User: What surface does the binder cover on this target, the oligomerization domain of the carbamoyl-phosphate synthetase large chain from Rhodobacterales?

The target sequence is: MARSRLDRDLDRALLDQDQRRRVEETLGDMPRDALSALVGYGLHDSDIARYHGLPRQLVTELRELWQIPPNP

The starting antibody Fv is: VH: EVQLVQSGPEVKKPGASIKVSCRASGYTFTDYAMTWVRQAPGQGLEWMGWILISVNVKNSAQKFQGRVTMTTDTSTSTAYMEVRSLRSDDTAVYYCARDSDRRGRGISIEYWGQGTLVTVSS VL: DIVMTQSPLSLPVTLGQPASISCRSSRGVVDRNGNNRLNWFQQRPGQSPRRLIHNASNRDSGVPDRFSGSGSRTDFTLKISRVEAEDVGVYYCMQDYEFPLTFGQGTKVEIK

Structure prediction before any mutation:
């Protein structure tokens, strides 16, 4: 089976296995859509990190990888 | 006007499951999150979980993980909360609640359903 | 988890007199915008909760101005300047700073 689109995106972000697991556990199997929706909901990177238990830097890296504009 | 109308009261036996519905109106259902809170008779409020509807992102209180499932049906603007393996101490009024205006940049609850009494008795 | 501790748990009051309810969080609840993520709810007998105050001090639309909230970081207060009969019920503080969302134990206000 070919690797998932998610696996390819996480490779680009240079995530290790622990970080990948945390992303899947917290944002689910469509983490780009989840992150985009959390930003659209009005959350800043620090809010997303705080609510969902992800390192703030990881949230920022994924948001930039997926070209999701931050809230002002 | 924001309204959350919940399914009616139910009586269940231990070991059964319950699925409470919460029908939303007066706003764009997929723009918001839904929170579930319960209250045992004579007791305080207890947060159960939260679901961001557009993308089905969820968070649940640890005591409920593994036996609570939150889902939605966007075609009917209805949220569901299912509790499996019911015990007598799951007897409570179950509430759905919608978050506030997102301009405050947080996850807050403002609008509440009328509550659904679930009684678990042998 | 952030523990919310209310005092008193029972508050008998005389009509027309002030009432004050304390809420303390086990950790600071100030977000990146400087907002104290603390809410106050009123639950009248047999009814769903109703939010009175958000962000510690912001009164919700339609809430009488006899209700006010104050405090910061970990120490918060709800005040009713002159208690009316319709104010009977249980009052809860709640933090929405982080998951899990947590409530205080409740303060039962009743007319003596």
């Amino acid at each position: 089976m070919a690797r998932s689109r998610l696996d390819r995106d996480l490779d680009r972000a240079l995530l290790d296995q622990d970080q990948r697991r945390r992303v899947e556990e917290t944002l689910g199997d469509m983490p780009r859509d989840a992150l985009s929706a959390l930003v659209g909901y009005g959350l800043h990177d620090s809010d997303i990190a705080r609510y969902h238990g992800l390192p703030r830097q990881l949230v920022t890296e994924l948001r930039e990888l997926w070209q999701i504009p931050p809230n002002p | 006007e924001v309204q959350l109308v919940q399914s009616g009261p139910e009586v269940k036996k231990p070991g059964a499951s319950i699925k409470v519905s919460c029908r939303a109106s007066g706003y764009t259902f997929t723009d918001y999150a839904m929170t579930w809170v319960r209250q045992a008779p004579g007791q305080g409020l207890e947060w159960m979980g939260w679901i961001l509807i557009s993308v089905n992102v969820k968070n649940s209180a640890q005591k409920f993980q593994g036996r609570v499932t939150m889902t939605t049906d966007t075609s009917t603007s209805t949220a569901y909360m299912e509790v499996r393996s019911l015990r007598s101490d799951d007897t409570a009024v179950y509430y759905c609640a919608r978050d506030s205006d997102r301009r405050g940049r947080g996850i807050s609850i403002e609008y509440w359903g009328q509550g659904t009494l679930v009684t678990v008795s042998s | 988890d952030i523990v919310m501790t209310q005092s008193p748990l029972s508050l008998p009051v005389t009509l027309g007199q002030p009432a004050s309810i304390s809420c303390r969080s086990s950790r600071g609840v100030v977000d990146r915008n400087g907002n104290n993520r603390l809410n106050w709810f009123q639950q009248r007998p047999g009814q769903s909760p109703r939010r009175l105050i958000h962000n510690a001090s912001n009164r919700d639309s339609g809430v009488p101005d006899r209700f006010s909230g104050s405090g910061s970081r970990t120490d918060f207060t709800l005040k009713i300047s002159r208690v009316e009969a319709e104010d009977v019920g249980v009052y809860y503080c709640m933090q929405d700073y982080e998951f899990p969302l947590t409530f205080g134990q409740g303060t039962k206000v009743e007319i003596k």

Model: It covers a largely helical patch, running from D33, A34, A37, L38 and Y41 through a loop bearing H44 to R50, Y51 and H52. Numbering is sequential along each chain, rather than by an antibody convention. All structures and binding changes here are computed, with no measurement to confirm them.

User: What does light F99L do as a first step?

Model: It is predicted to diminish binding sharply. Light F99, in CDR-L3, rests against target Y51, and the leucine variant has no reliable placement. Leucine is hydrophobic too, so hydrophobicity alone seems insufficient here. The start remains the working design.

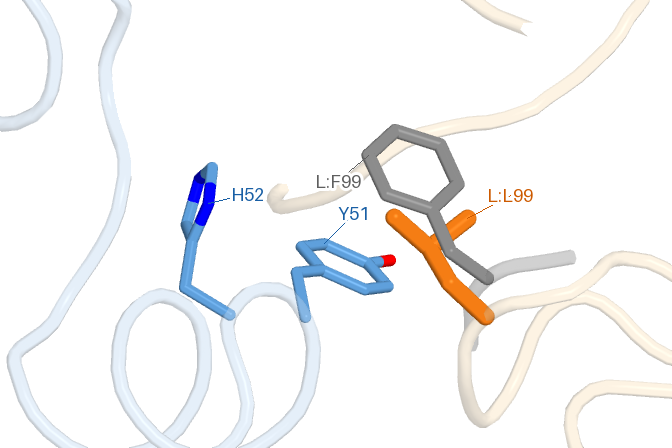
Light F99L beside target Y51 and H52, with the old side chain gray, the new one orange and target residues blue. Each close-up shows one of several predicted models, with close polar atoms joined by dashes; some don't hold up in repeat predictions, and the text doesn't count them.

User: What about heavy I107N with light D31E?

Model: The pair comes out behind in the prediction and is dropped. Heavy I107, in CDR-H3, touches target Y41 and Y51 and hydrogen-bonds to Y51 through its backbone, while light D31, in CDR-L1, grazes R50. Polar asparagine may suit those rings poorly, but the variant's position is uncertain and either substitution could be responsible.

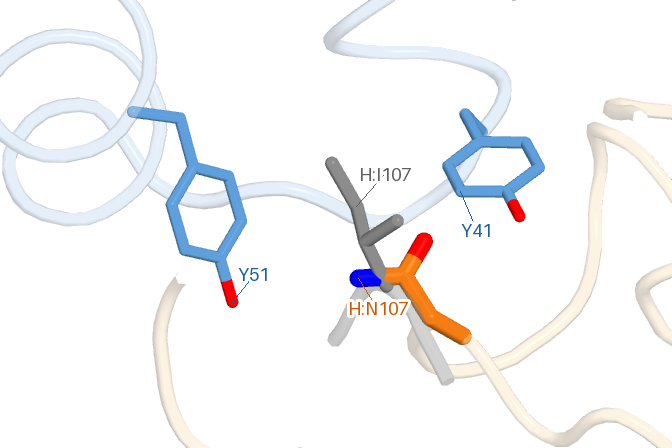
Heavy I107N with target Y41 and Y51.

User: And heavy R105P and G106S with light E98D?

Model: The modelled interface deteriorates severely. In CDR-H3, R105 brushes target G42, and G106 skims Y41, L43 and Y51. Light E98 lies against R50. Proline and the loss of glycine could restrict the loop, and aspartate shortens the acid's reach, but no dependable complex emerges to test these ideas. None is kept.

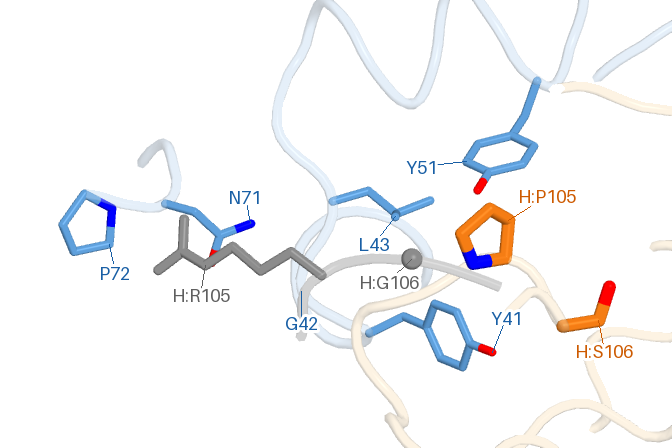
Heavy R105P and G106S, overlaid on the earlier pose, near target Y41, G42, L43 and Y51.

User: How do heavy D31R, heavy G106S and light F99G fare?

Model: They are strongly disfavored by the calculation and discarded. Heavy D31, in CDR-H1, only grazes target Y41. The set reverses that residue's charge, again replaces the CDR-H3 glycine and removes the light-chain ring that meets Y51. The new contacts are unclear, and no single cause can be identified.

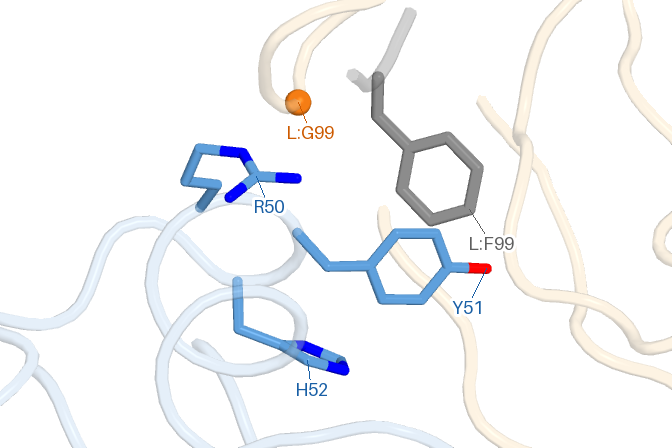
Light F99G with target R50, Y51 and H52.

User: What happens with heavy L52I?

Model: Predicted binding diminishes, so leucine stays. This CDR-H2 residue nestles against target A37, L38 and Y41. Isoleucine is the same size but branches nearer the backbone, which may spoil the fit, although the variant cannot be placed with confidence.

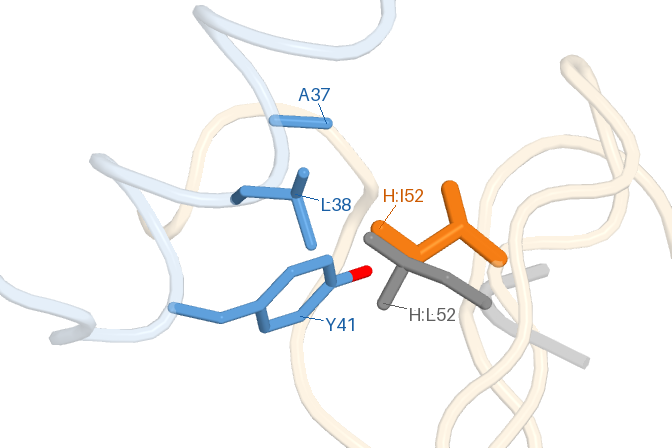
Heavy L52I with target A37, L38 and Y41.

User: And light D31E by itself?

Model: It comes out far behind in the prediction and is set aside. The aspartate has only marginal contact with target R50, and glutamate keeps its charge, so contacts don't explain the loss of a credible pose. The result also means heavy I107N cannot be singled out for the earlier pair's decline.

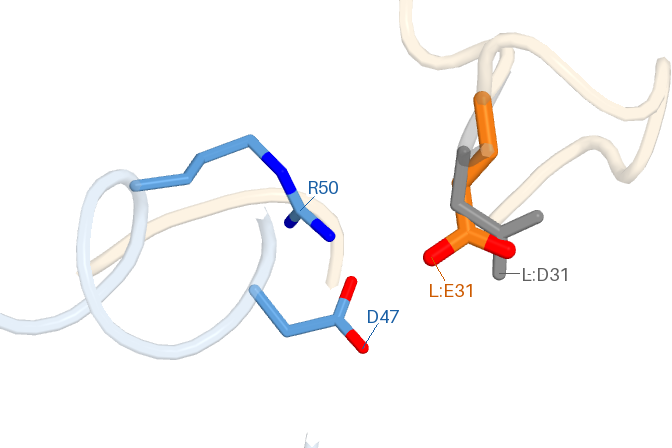
Light D31E, overlaid on the earlier pose, near target D47 and R50.

User: What of heavy L52Y and R102Y with light D96W?

Model: The calculation heavily disfavors them, and the working design stands. Heavy L52 sits against target A37, L38 and Y41, heavy R102 touches Y41, and the backbone of light D96 hydrogen-bonds to Y51. The new aromatic rings might crowd the interface, but without a trustworthy pose that is conjecture.

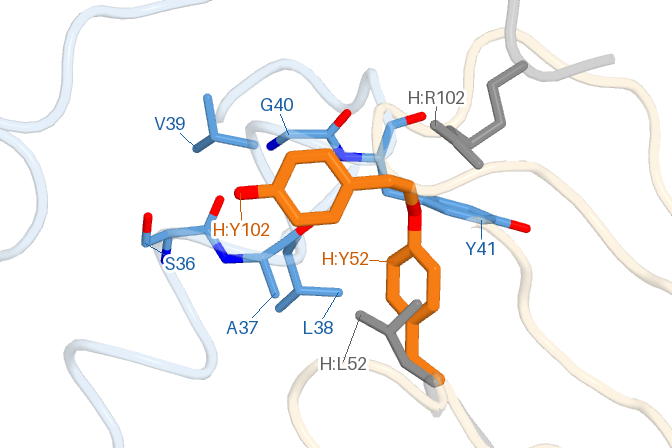
Heavy R102Y and L52Y, overlaid on the earlier pose, near target A37, L38 and Y41.

User: How does heavy V55R turn out?

Model: The modelled interface improves, and this becomes the working design. In CDR-H2, valine touches target D33, A34 and A37, whereas arginine retains only A37. Elsewhere, heavy W50 and V57 reach L38 and light R32 gains a hydrogen bond to H44, while heavy I107 loses Y41. Arginine may complement acidic D33, but no salt bridge appears at this step, so the gain could reflect the wider adjustment.

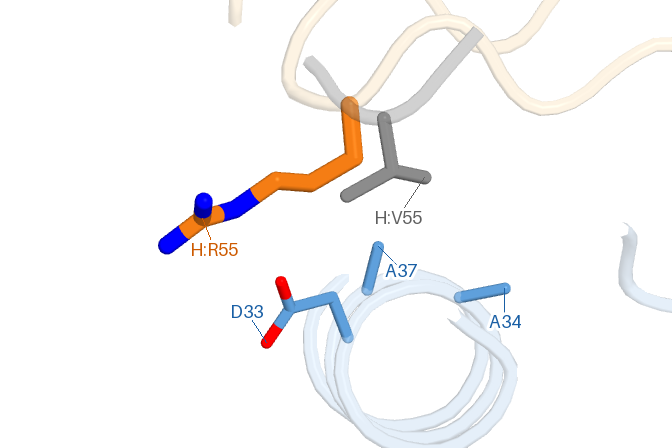
Heavy V55R with target D33, A34 and A37.

User: What does light Y97I do?

Model: It is predicted to diminish binding greatly and is not retained. Light Y97, in CDR-L3, lies along target R50 and hydrogen-bonds to it through the backbone. The isoleucine variant finds no convincing placement, perhaps because a branched side chain replaces a flat face well suited to arginine.

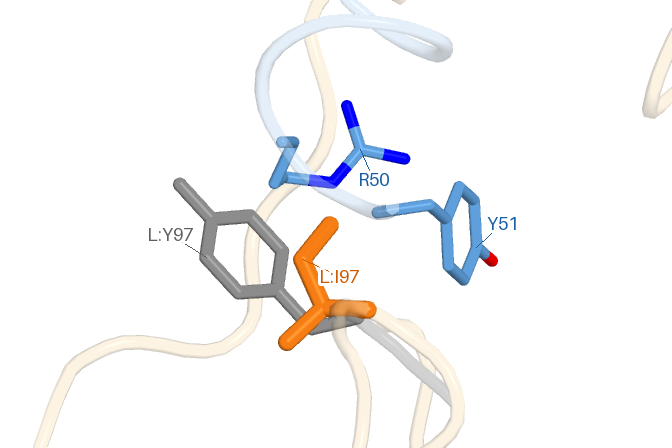
Light Y97I, overlaid on the earlier pose, near target R50 and Y51.

User: And light Y97W?

Model: This also falls far behind in the prediction, so tyrosine stays. Tryptophan could offer target R50 an aromatic face, yet no reliable complex results. Having a ring is apparently not enough in this working design.

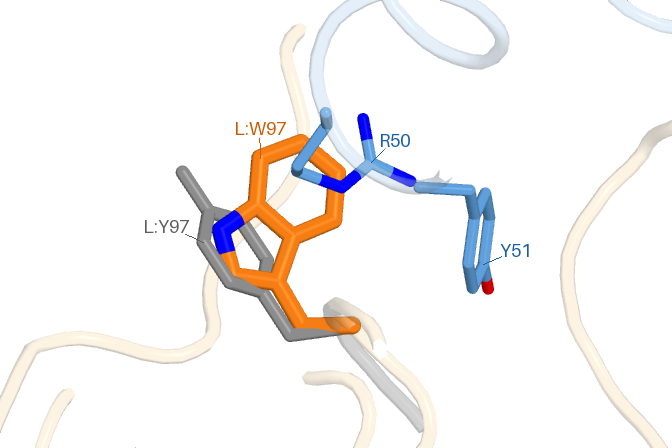
Light Y97W, overlaid on the earlier pose, near target R50 and Y51.

User: What about heavy Y32R?

Model: It is predicted to boost binding and joins the working design. Tyrosine and arginine alike merely graze target Y41 from CDR-H1. Meanwhile, heavy W50 loses contact with Y41, and light E98 with R50. These contacts do not account for the gain.

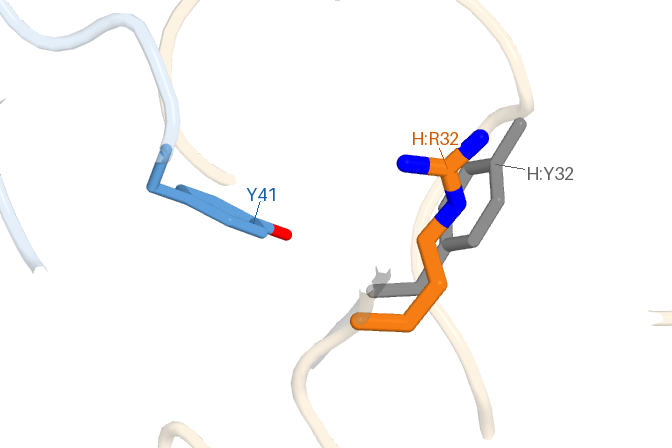
Heavy Y32R with target Y41.

User: How does light R32E fare together with light Y97W?

Model: The pair is favored by the calculation, and both are carried forward. In CDR-L1, light R32 touches and hydrogen-bonds to target H44, while glutamate bonds to S46 instead. Light W97 preserves the tyrosine's contact and backbone bond with R50. Heavy R105 now meets H44 and hydrogen-bonds to S46, and heavy R32 settles against Y41.

Removing the light-chain arginine may let heavy R105 approach. Tryptophan's effect evidently depends on context, but heavy Y32R has also arrived since its solo step, so light R32E cannot take sole credit.

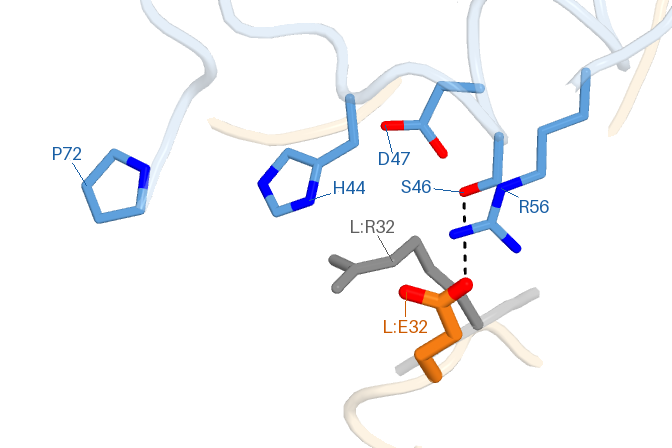
Light R32E with target H44, S46 and D47.

User: What if heavy R55V restores the valine?

Model: Predicted binding is essentially unchanged, and arginine stays. Valine regains target D33 and A34 alongside A37, and heavy W50 recovers Y41. In exchange, heavy W50 and V57 lose L38, and heavy A33 loses a backbone hydrogen bond to Y41. The trade seems even, so arginine's earlier advantage does not hold in this setting.

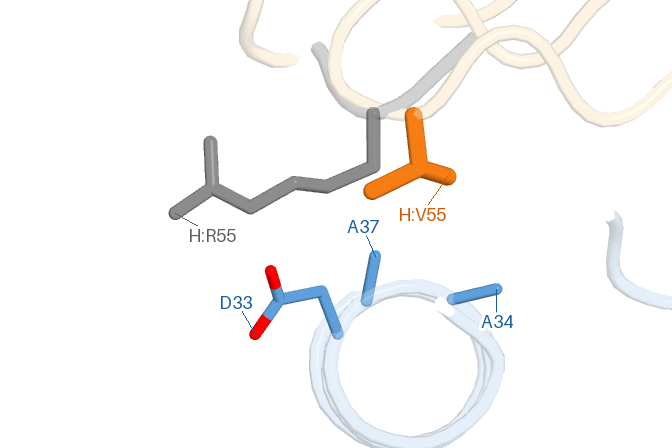
Heavy R55V with target D33, A34 and A37.

User: What comes of light N33D, F99T and L101F?

Model: They come out ahead in the prediction, and all enter the working design. Light F99 touches target Y51 and H52, whereas threonine keeps to Y51 and adds a hydrogen bond to its backbone. Light L101 has no persistent target contact, but phenylalanine reaches Y51. Light residue 33 makes no lasting contact in either form. Heavy W50 also gains Y51, heavy N59 bonds to that residue's backbone, and heavy I107 regains Y41.

Threonine offers a hydroxyl that leucine and glycine lack, and light F101 may make up for the lost ring. No substitution is isolated, however, so the gain belongs to the set.

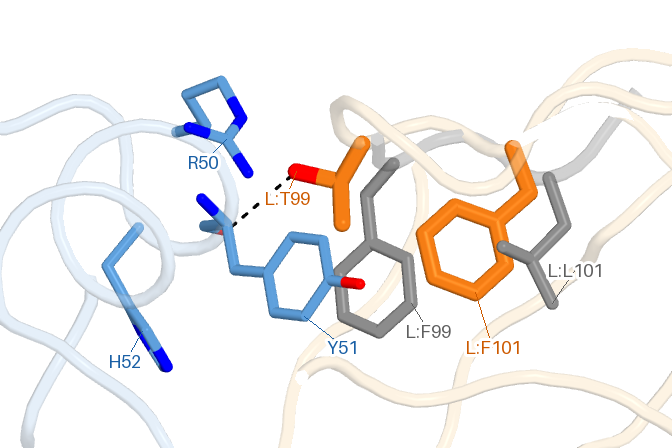
Light F99T and L101F with target R50, Y51 and H52.

User: And heavy R55H?

Model: The modelled interface holds about level, so arginine remains. By now it forms a salt bridge with target D33 as well as touching A37, and histidine keeps only the A37 contact. The bridge therefore seems to add little, as is common for exposed charge pairs.

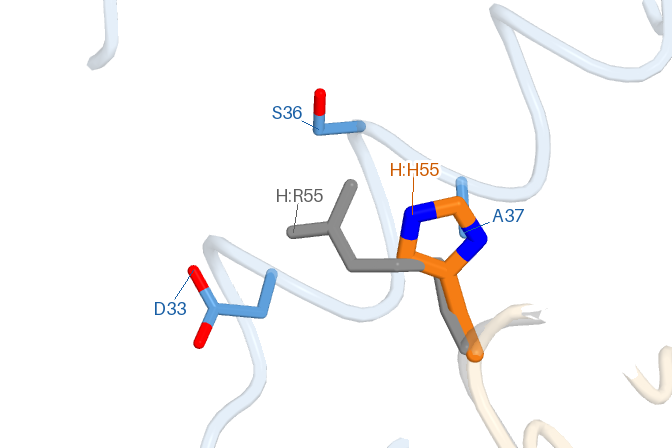
Heavy R55H with target D33, S36 and A37.

User: What does heavy R102S do?

Model: It makes no appreciable difference in the prediction and is not adopted. This CDR-H3 arginine touches target Y41 in the starting design but has since lost steady contact, and serine makes none either. That probably explains why so different a side chain is tolerated.

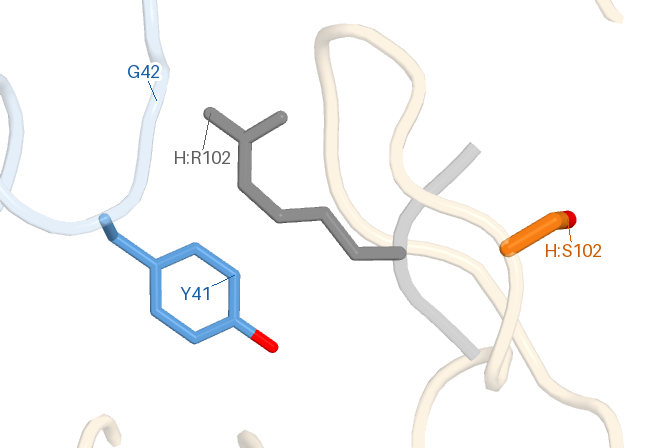
Heavy R102S with target Y41 and G42.

User: Which design is best overall?

Model: It is the one carrying heavy Y32R and V55R with light R32E, N33D, Y97W, F99T and L101F. It comes out far ahead of the start in the prediction, with a confidently modelled interface.

Its sequence is: VH: EVQLVQSGPEVKKPGASIKVSCRASGYTFTDRAMTWVRQAPGQGLEWMGWILISRNVKNSAQKFQGRVTMTTDTSTSTAYMEVRSLRSDDTAVYYCARDSDRRGRGISIEYWGQGTLVTVSS VL: DIVMTQSPLSLPVTLGQPASISCRSSRGVVDEDGNNRLNWFQQRPGQSPRRLIHNASNRDSGVPDRFSGSGSRTDFTLKISRVEAEDVGVYYCMQDWETPFTFGQGTKVEIK

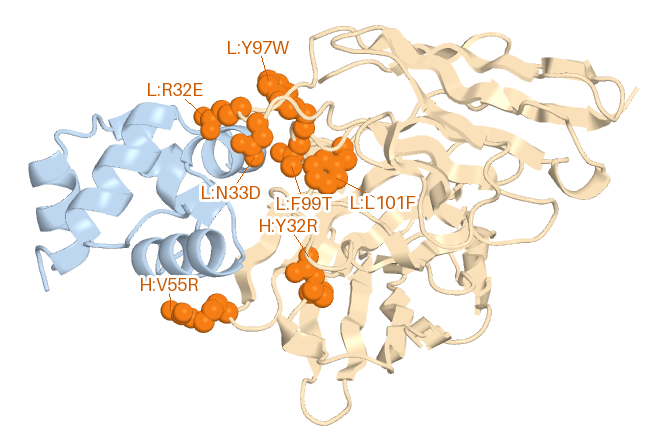
The whole final complex, with the target pale blue, the binder pale orange and side chains that differ from the start as orange spheres.

User: What does this target want from a binder?

Model: The predictions favor surrounding its tyrosines Y41 and Y51 with both nonpolar contacts and hydrogen bonds. Y41 meets heavy L52 and I107 and bonds to heavy R32, D99 and the A33 backbone. Y51 takes aromatic or aliphatic contact from heavy W50 and I107 and light F101. Its backbone bonds to the small polar side chains of light T99 and heavy N59, and the backbones of heavy I107 and light D96 bond to it too.

Around that core, target L38 suits hydrophobic heavy W50, L52 and V57, while R50 pairs with an aromatic residue at light 97. Target S46 takes hydrogen bonds from light E32 and heavy R105, which also forms a salt bridge with D47, though it lies near the like charge of R50. Heavy 55 and 102 appear tolerant in the later designs.

The calculations argue against heavy L52I and light D31E, F99L and Y97I where tried, and against light Y97W without its accompanying changes. Sets that alter heavy G106 or I107 also fare poorly, though the blame is unresolved. Even conservative substitutions can be costly in these models, so each needs judging alongside its neighbors.